Editing a minibinder against an Okeania restriction endonuclease

Our starting design is a minibinder of 63 residues in three helices: SPAVERVIKAVQILLILLADMDDKREFERLDRAYRAATTPEARAEAGRALRRLAERLQRELDQ

Its target is a restriction endonuclease from an unclassified Okeania, possibly just one domain of it: MSENQELHREKNLAYYCQRFTELKTSKRLGPNAEYKPILILSVIDLIAQGFIENNQIAASEQLIDTFNKHWDILSSGTYQGKDNLHLPFFYLQSEGFWHIESKNNSLKQPSSVKKLKEVVEYASLDPELFELLQDKNYRKELIDVLIATWFSANQKILKNF

Computed backbone of the complex, before any changes:
């Protein structure tokens, strides 16, 4: 019956929409709450552009630049998050859908983007999430959820320009 | 111009929400024209074009 299927949640669009609203955040080091959604938006953008063709996401110059641009557009704080890609790249693994392939047997929190590149081969999304992101309509729904949840103040700009 | 910068910010957010590559290319062309303008007339024209783009994208989002 459908109740049993609810207990064993399928990793579908609704599942990841919910996961994106429930991102774990810490406010100890400034606007860390915004780092994870900005990284996810950046990865989605690069997938849509065709720069990420397989499920192996390196800390590339493209990702660094895209992350910094999205930070400049969306960040609510006065603190510039530029050059801090290593923080969400490392911490997103706590969400369960982001999986780091390290060059070493264990991975400590990298102290910089340079160190991140030295110790990490790439990250991978859940295969189910990566497949959803191949579809333009699913990308749009996931983006909508992230913007509405984490950047609602930015949506206010759309009412008066 | 603060007014045009607000329009630019709105377009940037709308582009993230709509995720359309043709619209992104159009914005990049207009933003480049605005930044590179050497006369007040050319700058004002680019600013108006950016506003028209923002209004069109807003209508698309509201569908």
């Amino acid at each position: 019956m459908s109740e049993n299927q609810e207990l064993h949640r399928e990793k579908n669009l609704a599942y990841y929409c919910q996961r994106f609203t429930e991102l774990k955040t810490s406010k100890r080091l400034g606007p860390n709450a915004e780092y994870k959604p900005i990284l996810i938006l950046s990865v989605i953008d690069l997938i849509a552009q065709g720069f990420i063709e397989n499920n192996q996401i390196a800390a590339s110059e493209q990702l660094i630049d895209t992350f910094n641009k999205h930070w400049d557009i969306l960040s609510s704080g006065t603190y510039q998050g530029k050059d801090n890609l290593h923080l969400p790249f490392f911490y997103l693994q706590s969400e369960g859908f982001w999986h780091i392939e390290s060059k070493n047997n264990s991975l400590k929190q990298p102290s910089s983007v340079k160190k991140l590149k030295e110790v990490v081969e790439y990250a991978s999304l859940d295969p189910e999430l990566f497949e959803l992101l191949q579809d333009k309509n699913y990308r749009k729904e996931l983006i909508d959820v992230l913007i509405a949840t984490w950047f609602s103040a930015n949506q206010k700009i759309l009412k008066n320009f | 111009s603060p007014a045009v910068e607000r329009v630019i910010k709105a377009v940037q957010i709308l582009l993230i929400l709509l995720a359309d590559m043709d619209d992104k290319r159009e914005f990049e062309r207009l933003d480049r024209a605005y930044r590179a303008a050497t006369t007040p007339e050319a700058r004002a024209e680019a600013g108006r074009a950016l506003r028209r783009l923002a209004e069109r994208l807003q209508r698309e989002l509201d569908q």

Every structure and binding outcome we discuss is a computed prediction, not a measurement.

The binder's first helix supplies most of the interface. Its Lys9, Gln12 and Ile16 gather around target Ile73, its Ile13 and Leu14 meet target Leu158, and its Arg6, Val7 and Ala10 lie against target Phe161. The second helix reaches target Asp45 and Gln49, and the third returns to Phe161. Each candidate is made from the best design so far, the reference, and compared with it. Edited residues always belong to the binder.

1. We begin with L14M+I16T. Leu14 rests on target Leu158, and Ile16 on target His70, Ile73 and Leu74. The candidate is inferior by the score. Met14 adds target Phe161, but Thr16 keeps only His70. A small polar side chain may cover this hydrophobic patch poorly.

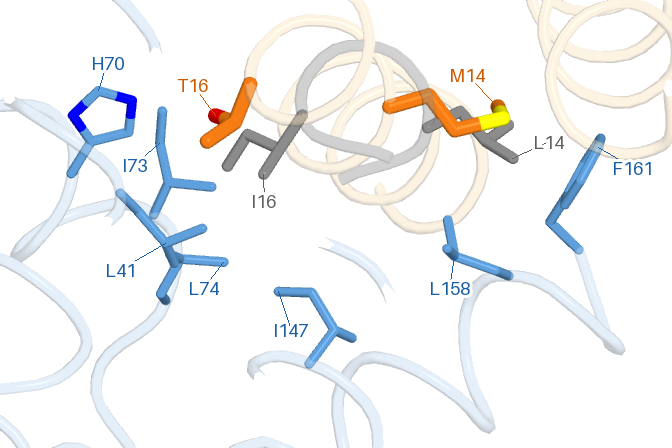
I16T and L14M near target His70, Ile73 and Leu158, with old side chains gray, new ones orange and target residues blue. Each close-up shows one of several predicted models, with close polar atoms joined by dashes; the description keeps to bonds found in a majority of the models.

2. Next is L18M+Q58Y. Leu18 only grazes target Lys140, as Gln58 does target Leu158 and Phe161. By the score, this pair is inferior. Tyr58 settles against both its neighbors, Met18 finds no lasting partner, and binder Arg6 leaves Phe161. These contacts offer no clear explanation.

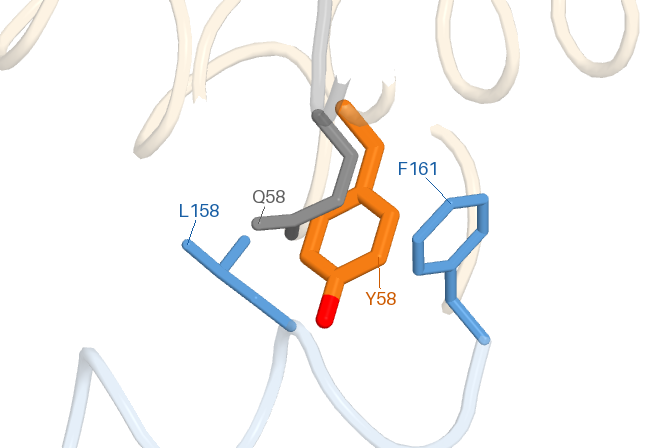
Q58Y beside target Leu158 and Phe161.

3. K9I+K24R replaces two lysines. Lys9 hydrogen-bonds to the backbone of target Ile73 and leans on Ile73 and Ile157, while Lys24 forms a salt bridge with target Asp45. The result is inferior by the score. Arg24 keeps the bridge and adds target Gln49. Ile9 touches target Ile73 and Asn154, but its side chain cannot hydrogen-bond, which may contribute.

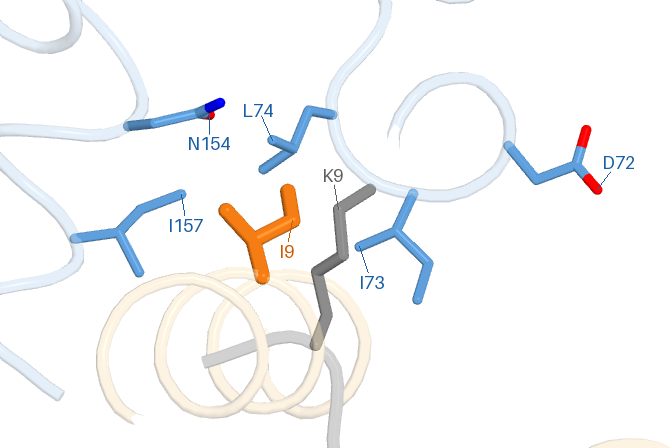
K9I among target Ile73, Asn154 and Ile157.

4. In V7Y+I13M, Val7 starts on target Phe161, and Ile13 on target Asn154, Ile157 and Leu158. This candidate is far inferior by the score. Tyr7 stays on Phe161, Met13 trades Ile157 for target Ile73 and Leu74, and binder Arg51 loses its hydrogen bond to Phe161. The new shapes may disturb how the helix sits.

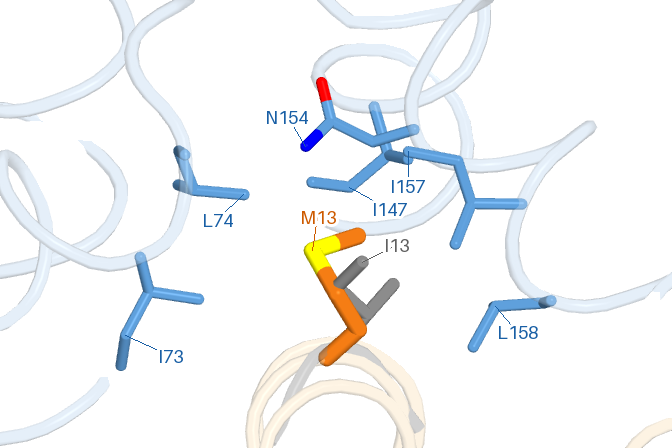
I13M with target Ile73, Leu74, Asn154 and Leu158.

5. Now take M21H+K24R, where Met21 touches target Gln49 and Lys24 pairs with target Asp45. The candidate is superior by the score and becomes the reference, so both edits carry forward. His21 has no stable contact, and Arg24 retains the salt bridge. Arginine's broad charged group may suit Asp45, though we cannot credit either edit alone.

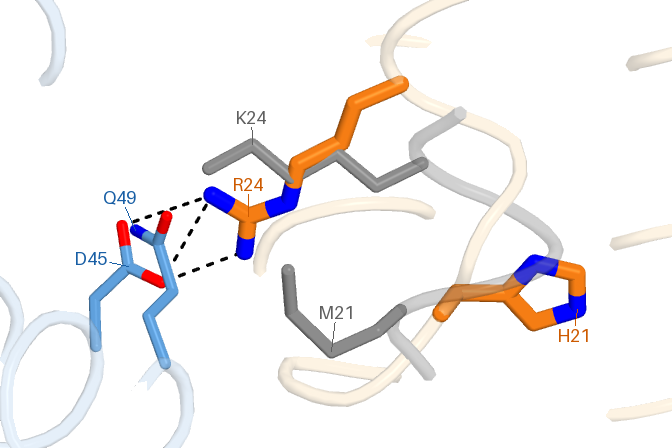
K24R and M21H facing target Asp45 and Gln49.

6. K9I+L17M changes the lysine bonded to target Ile73 and the leucine resting on target Ile147. By the score, it is far inferior. The binder shifts, with Ile9 on target Ile73 and Asn154 and Met17 on target Ile143. Binder Ile13 and Ile16 both lose earlier contacts, so the cost may lie in the displaced helix.

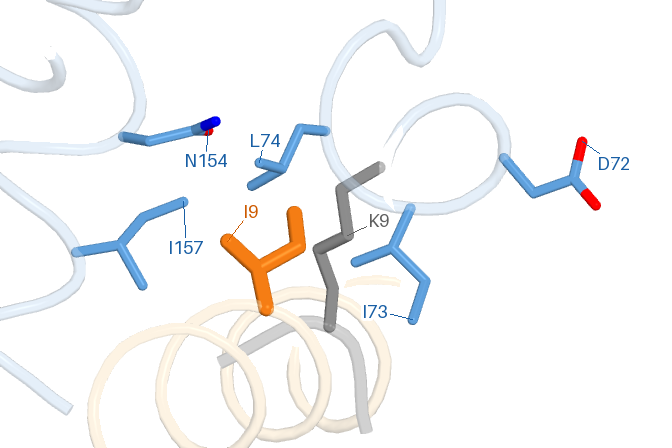
K9I near target Asp72, Ile73 and Asn154.

7. With K9M+R51A, we edit residues that hydrogen-bond to the target backbone, Lys9 at Ile73 and Arg51 at Phe161. The outcome is far inferior by the score. Met9 meets target Ile73 and Asn154, Ala51 holds nothing steadily, and the binder moves. Its Ile16 leaves target Ile73 and Leu74, suggesting that the disruption spreads beyond the edited sites.

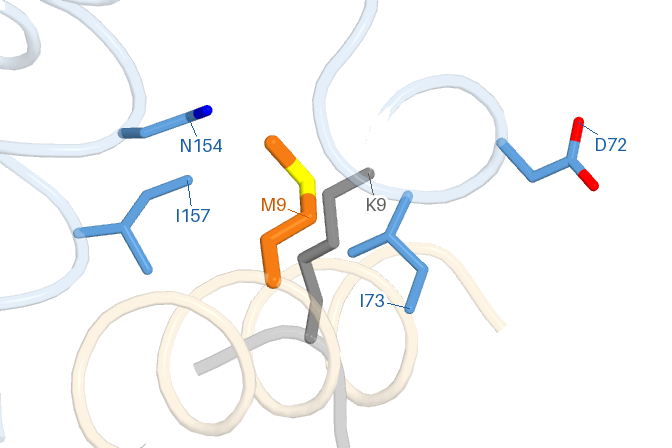
K9M alongside target Ile73, Asn154 and Ile157.

8. Consider I13F+R24M. Ile13 sits against target Asn154, Ile157 and Leu158, and Arg24 bridges to target Asp45. The score is about level, and the reference stays. Phe13 adds target Ile73, Leu74 and Ile147, while Met24 touches target Asp45 and Gln49 without a charge pair. Binder Lys9 also lets go of Ile73. Wider packing may offset the lost polar bonds.

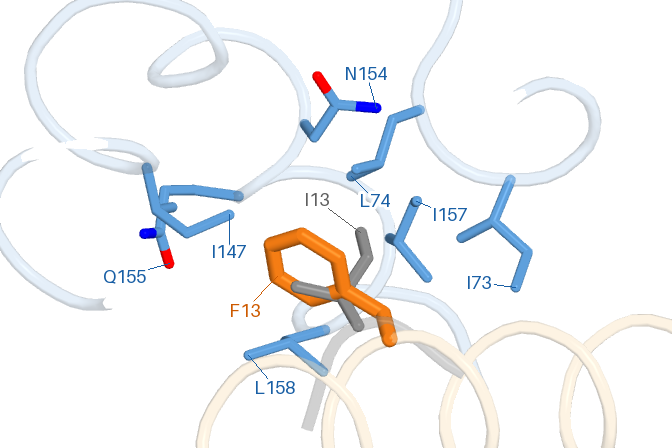
I13F amid target Ile73, Leu74, Ile147 and Leu158.

9. R6D+I13M pairs position 13, on target Asn154, Ile157 and Leu158, with Arg6, which only brushes target Ile157, Asn160 and Phe161. It proves far inferior by the score. Asp6 skims Phe161, and Met13 spreads more widely but leaves Ile157. Binder Lys9 and Arg51 lose their bonds to the target backbone. Either the charge reversal or methionine's flexibility could be responsible.

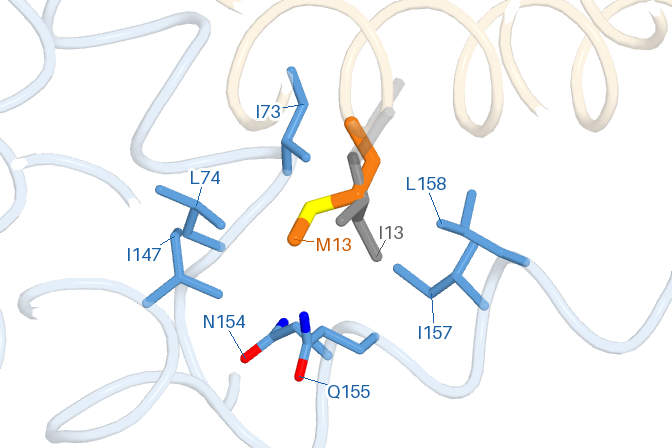
I13M with target Ile147, Asn154, Gln155 and Leu158.

10. A10V+Q12W enlarges Ala10, on target Phe161, and Gln12, on target Ile73. The score marks it as inferior. Val10 moves to target Ile157 and Leu158, and Trp12 covers target Lys69, His70, Ile73 and Leu74, hydrogen-bonding to His70. The binder shifts and its Lys9 loses its hydrogen bond, so accommodating the bulk may cost more than it gains.

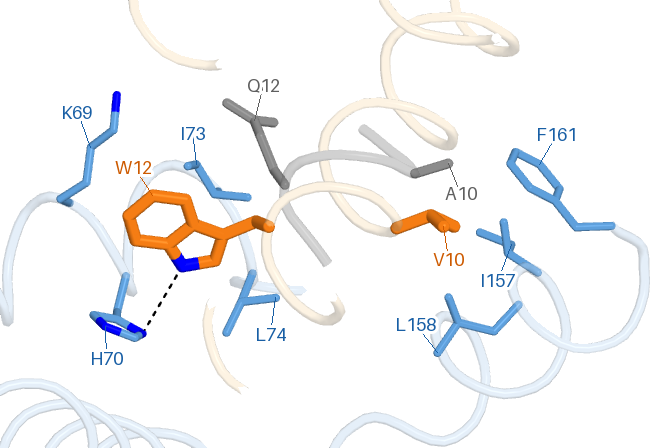
Q12W and A10V near target His70, Ile73, Ile157 and Phe161.

11. In I16L+D20E, Ile16 starts on target His70, Ile73 and Leu74, while Asp20, in the loop, has no regular partner. This one is inferior by the score. Glu20 reaches target Ala48 and Lys136 and forms a salt bridge with target Arg139, but Leu16 drops Ile73. Isoleucine's branching may fit that patch more closely.

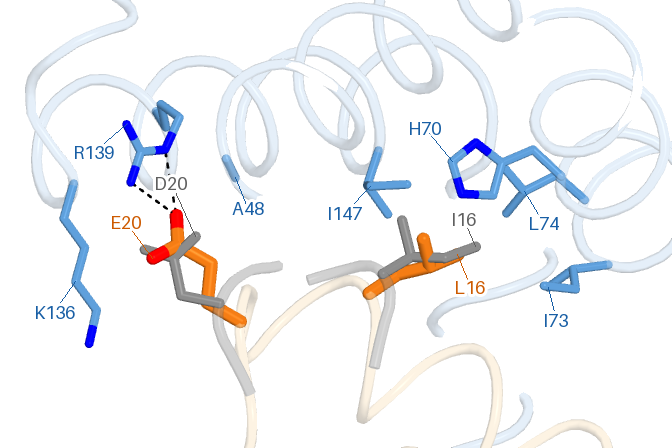
I16L and D20E with target His70, Ile73, Lys136 and Arg139.

12. R6N+K9I alters the loosely engaged Arg6 and the Lys9 that holds target Ile73. By the score, the candidate is far inferior. Asn6 hardly reaches target Phe161, Ile9 keeps only target Ile157, and binder Arg51 loses its hydrogen bond. Loosening around both Ile73 and Phe161 is a plausible cause.

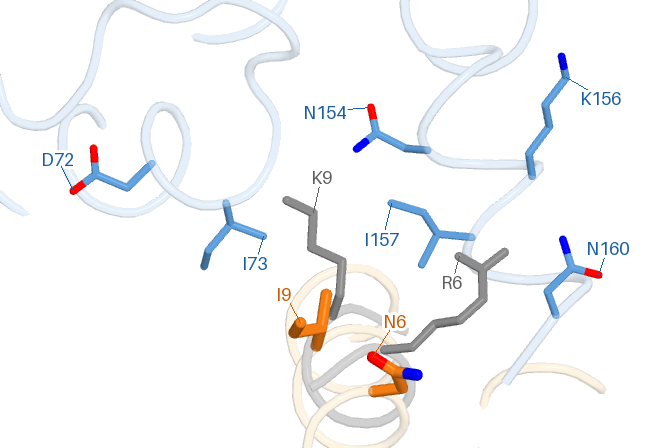
K9I and R6N near target Ile73, Ile157 and Asn160.

13. We turn to Q12R+I13T, with Gln12 on target Ile73 and Ile13 on target Asn154, Ile157 and Leu158. It comes out far inferior by the score. Arg12 keeps Ile73, but Thr13 gives up Ile157, and binder Lys9 detaches from Ile73. Threonine may be too small and polar here.

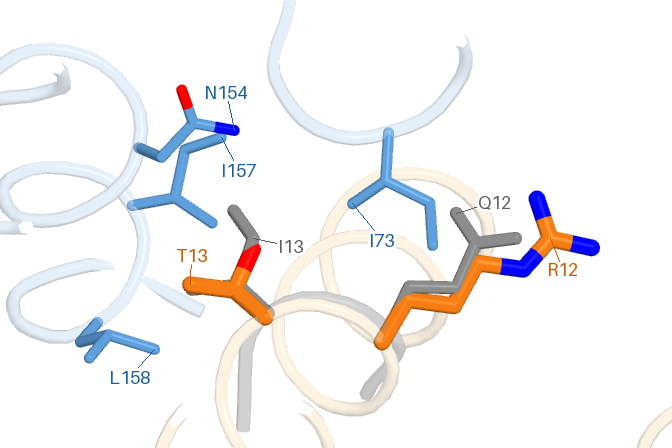
I13T and Q12R beside target Ile73, Asn154, Ile157 and Leu158.

14. L17R+Q58L edits Leu17, on target Ile147, and Gln58, at the fringe of target Leu158 and Phe161. By the score it is superior, and both edits enter the reference. Arg17 keeps Ile147 while adding a salt bridge to target Asp144 and a hydrogen bond to target Gln155. Leu58 lies against Phe161. Arginine seems suited to a hydrophobic spot with a polar rim, though either edit could drive the gain.

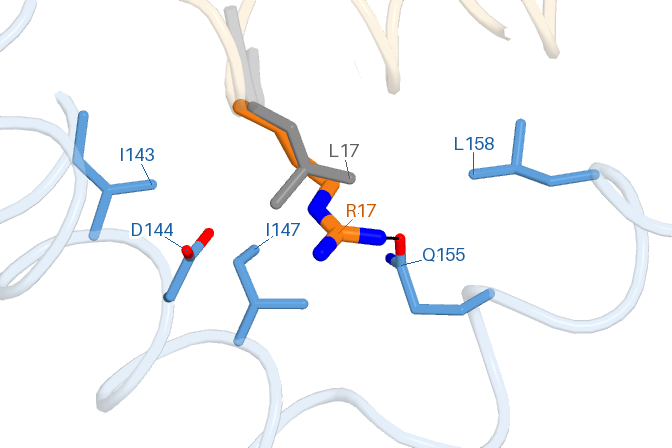
L17R among target Asp144, Ile147 and Gln155.

15. R6Q+R17V replaces Arg6, now resting on target Ile157, and Arg17, engaged with target Asp144, Ile147 and Gln155. The pair is far inferior by the score. Gln6 makes no lasting contact, Val17 retains only Ile147, and binder Arg51 loses its hydrogen bond. The missing polar bonds at position 17 probably contribute.

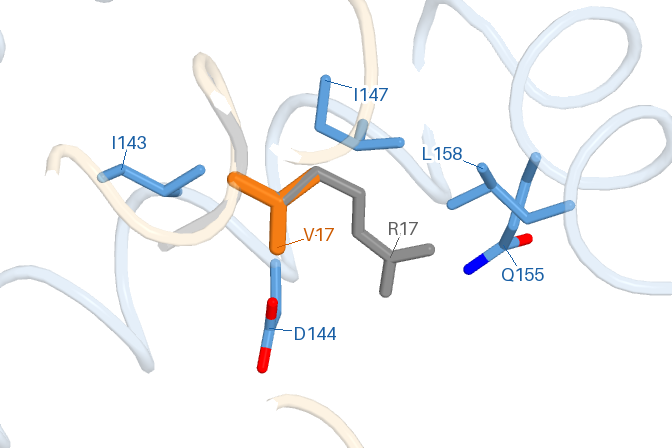
R17V facing target Asp144, Ile147 and Gln155.

16. R6Y+R17K starts from the same arginines and the same contacts. The score rates it far inferior. Tyr6 hydrogen-bonds to target Asn160 and the backbone of target Ile157, while binder Arg51 loses its bond. Lys17 keeps the bridge to target Asp144 but exchanges target Ile147 and Gln155 for Leu158. Charge alone may not suffice, although the edit at position 6 clouds that reading.

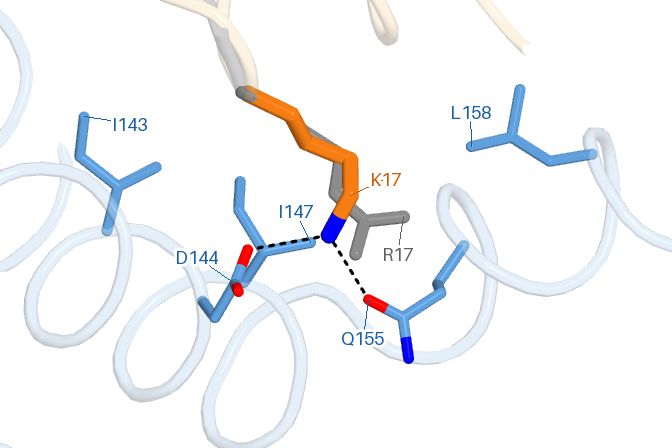
R17K with target Asp144, Ile147 and Leu158.

17. In A19P+H21Y, the loop's Ala19 lightly touches target Ala48 and Ile143, and His21 now rests on target Gln49. This candidate is superior by the score, and we carry both edits forward. Pro19 nestles against target Asp45, Ala48 and Ile143, and Tyr21 spans target Gln49 and Phe51. Binder Ile16, Leu18 and Arg25 also gain contacts. Proline may steady the loop while tyrosine extends the packing.

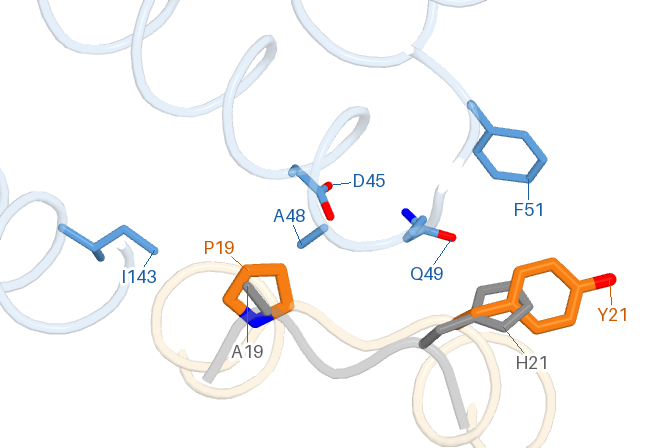
A19P and H21Y near target Ala48, Gln49, Phe51 and Ile143.

18. I16Q+R25L changes Ile16, on target Leu41, His70, Ile73 and Leu74, and Arg25, hydrogen-bonded to target Gln49. It is inferior by the score. Gln16 bonds to His70 but leaves Leu41, Leu25 has no firm partner, and binder Lys9 releases Ile73. The new bond apparently fails to repay these losses.

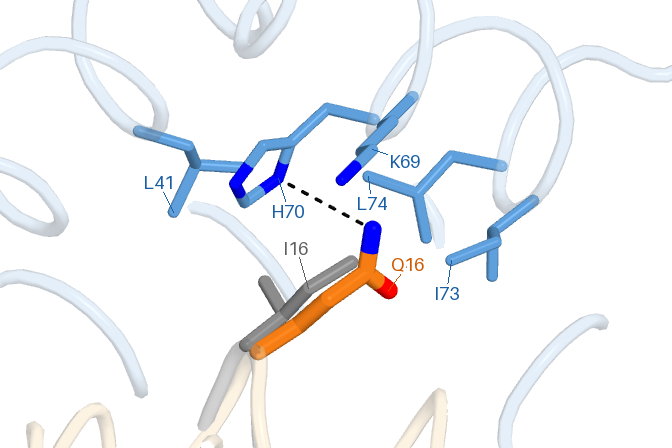
I16Q among target Leu41, His70, Ile73 and Leu74.

19. A10V+R51E concerns target Phe161, which Ala10 touches and whose backbone accepts a hydrogen bond from Arg51. The score is essentially unchanged, so we keep the reference. Glu51 scarcely reaches Phe161, but Val10 meets target Ile157, Leu158 and Phe161, and binder Leu58 adds Leu158. Extra packing may compensate for the lost bond.

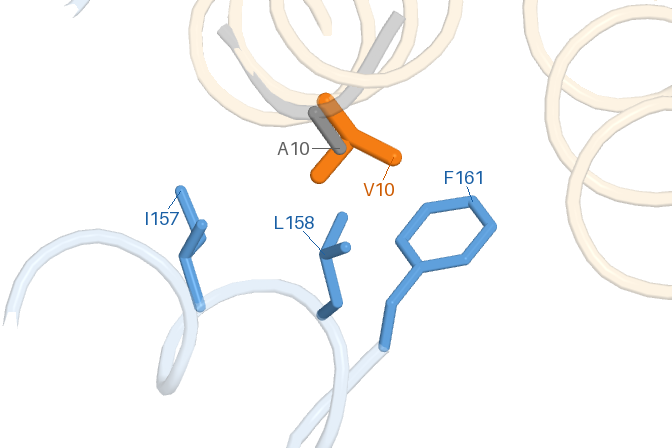
A10V beside target Ile157, Leu158 and Phe161.

The best design is therefore candidate 17, carrying L17R+A19P+M21H+K24R+Q58L followed at position 21 by H21Y. It is far superior to the start by the score, and its interface is predicted with confidence.

Here is its sequence: SPAVERVIKAVQILLIRLPDYDDRREFERLDRAYRAATTPEARAEAGRALRRLAERLLRELDQ

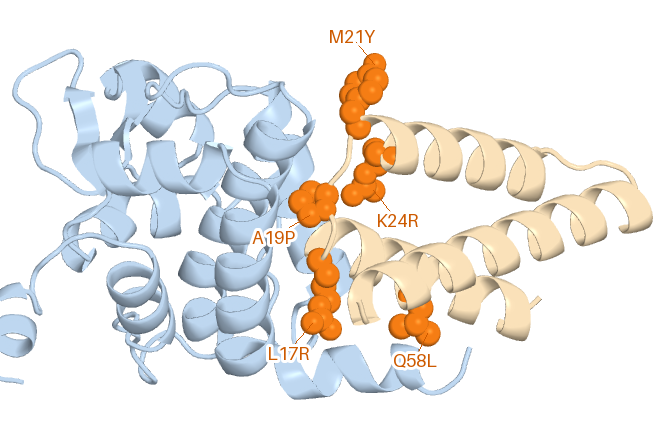
The whole final complex, with the target pale blue, the binder pale orange and side chains that differ from the start as orange spheres.

So what does this target want? The predictions favor a hydrophobic helix face, with binder Ile16 on the patch around target Ile73 and Leu74, and binder Ile13 and Leu14 on target Leu158. Nonpolar side chains at binder positions 7, 10, 54 and 58 surround target Phe161.

Around that face, they favor long, positively charged side chains: Lys9 for the backbone of target Ile73, Arg17 for target Asp144 and Gln155, and Arg24 for target Asp45. They also favor proline at binder position 19 together with tyrosine at 21, reaching target Ala48 and Phe51. Because edits come in pairs, these individual preferences remain inferences.

The predictions disfavor candidates that replace binder Arg6, Lys9, Ile16 or Arg17, or put methionine or threonine at position 13. Phenylalanine at 13 is tolerated in one pairing, as is losing the Arg51 hydrogen bond in another. Finally, they argue against adding contacts at the price of shifting the binder or loosening those it already makes.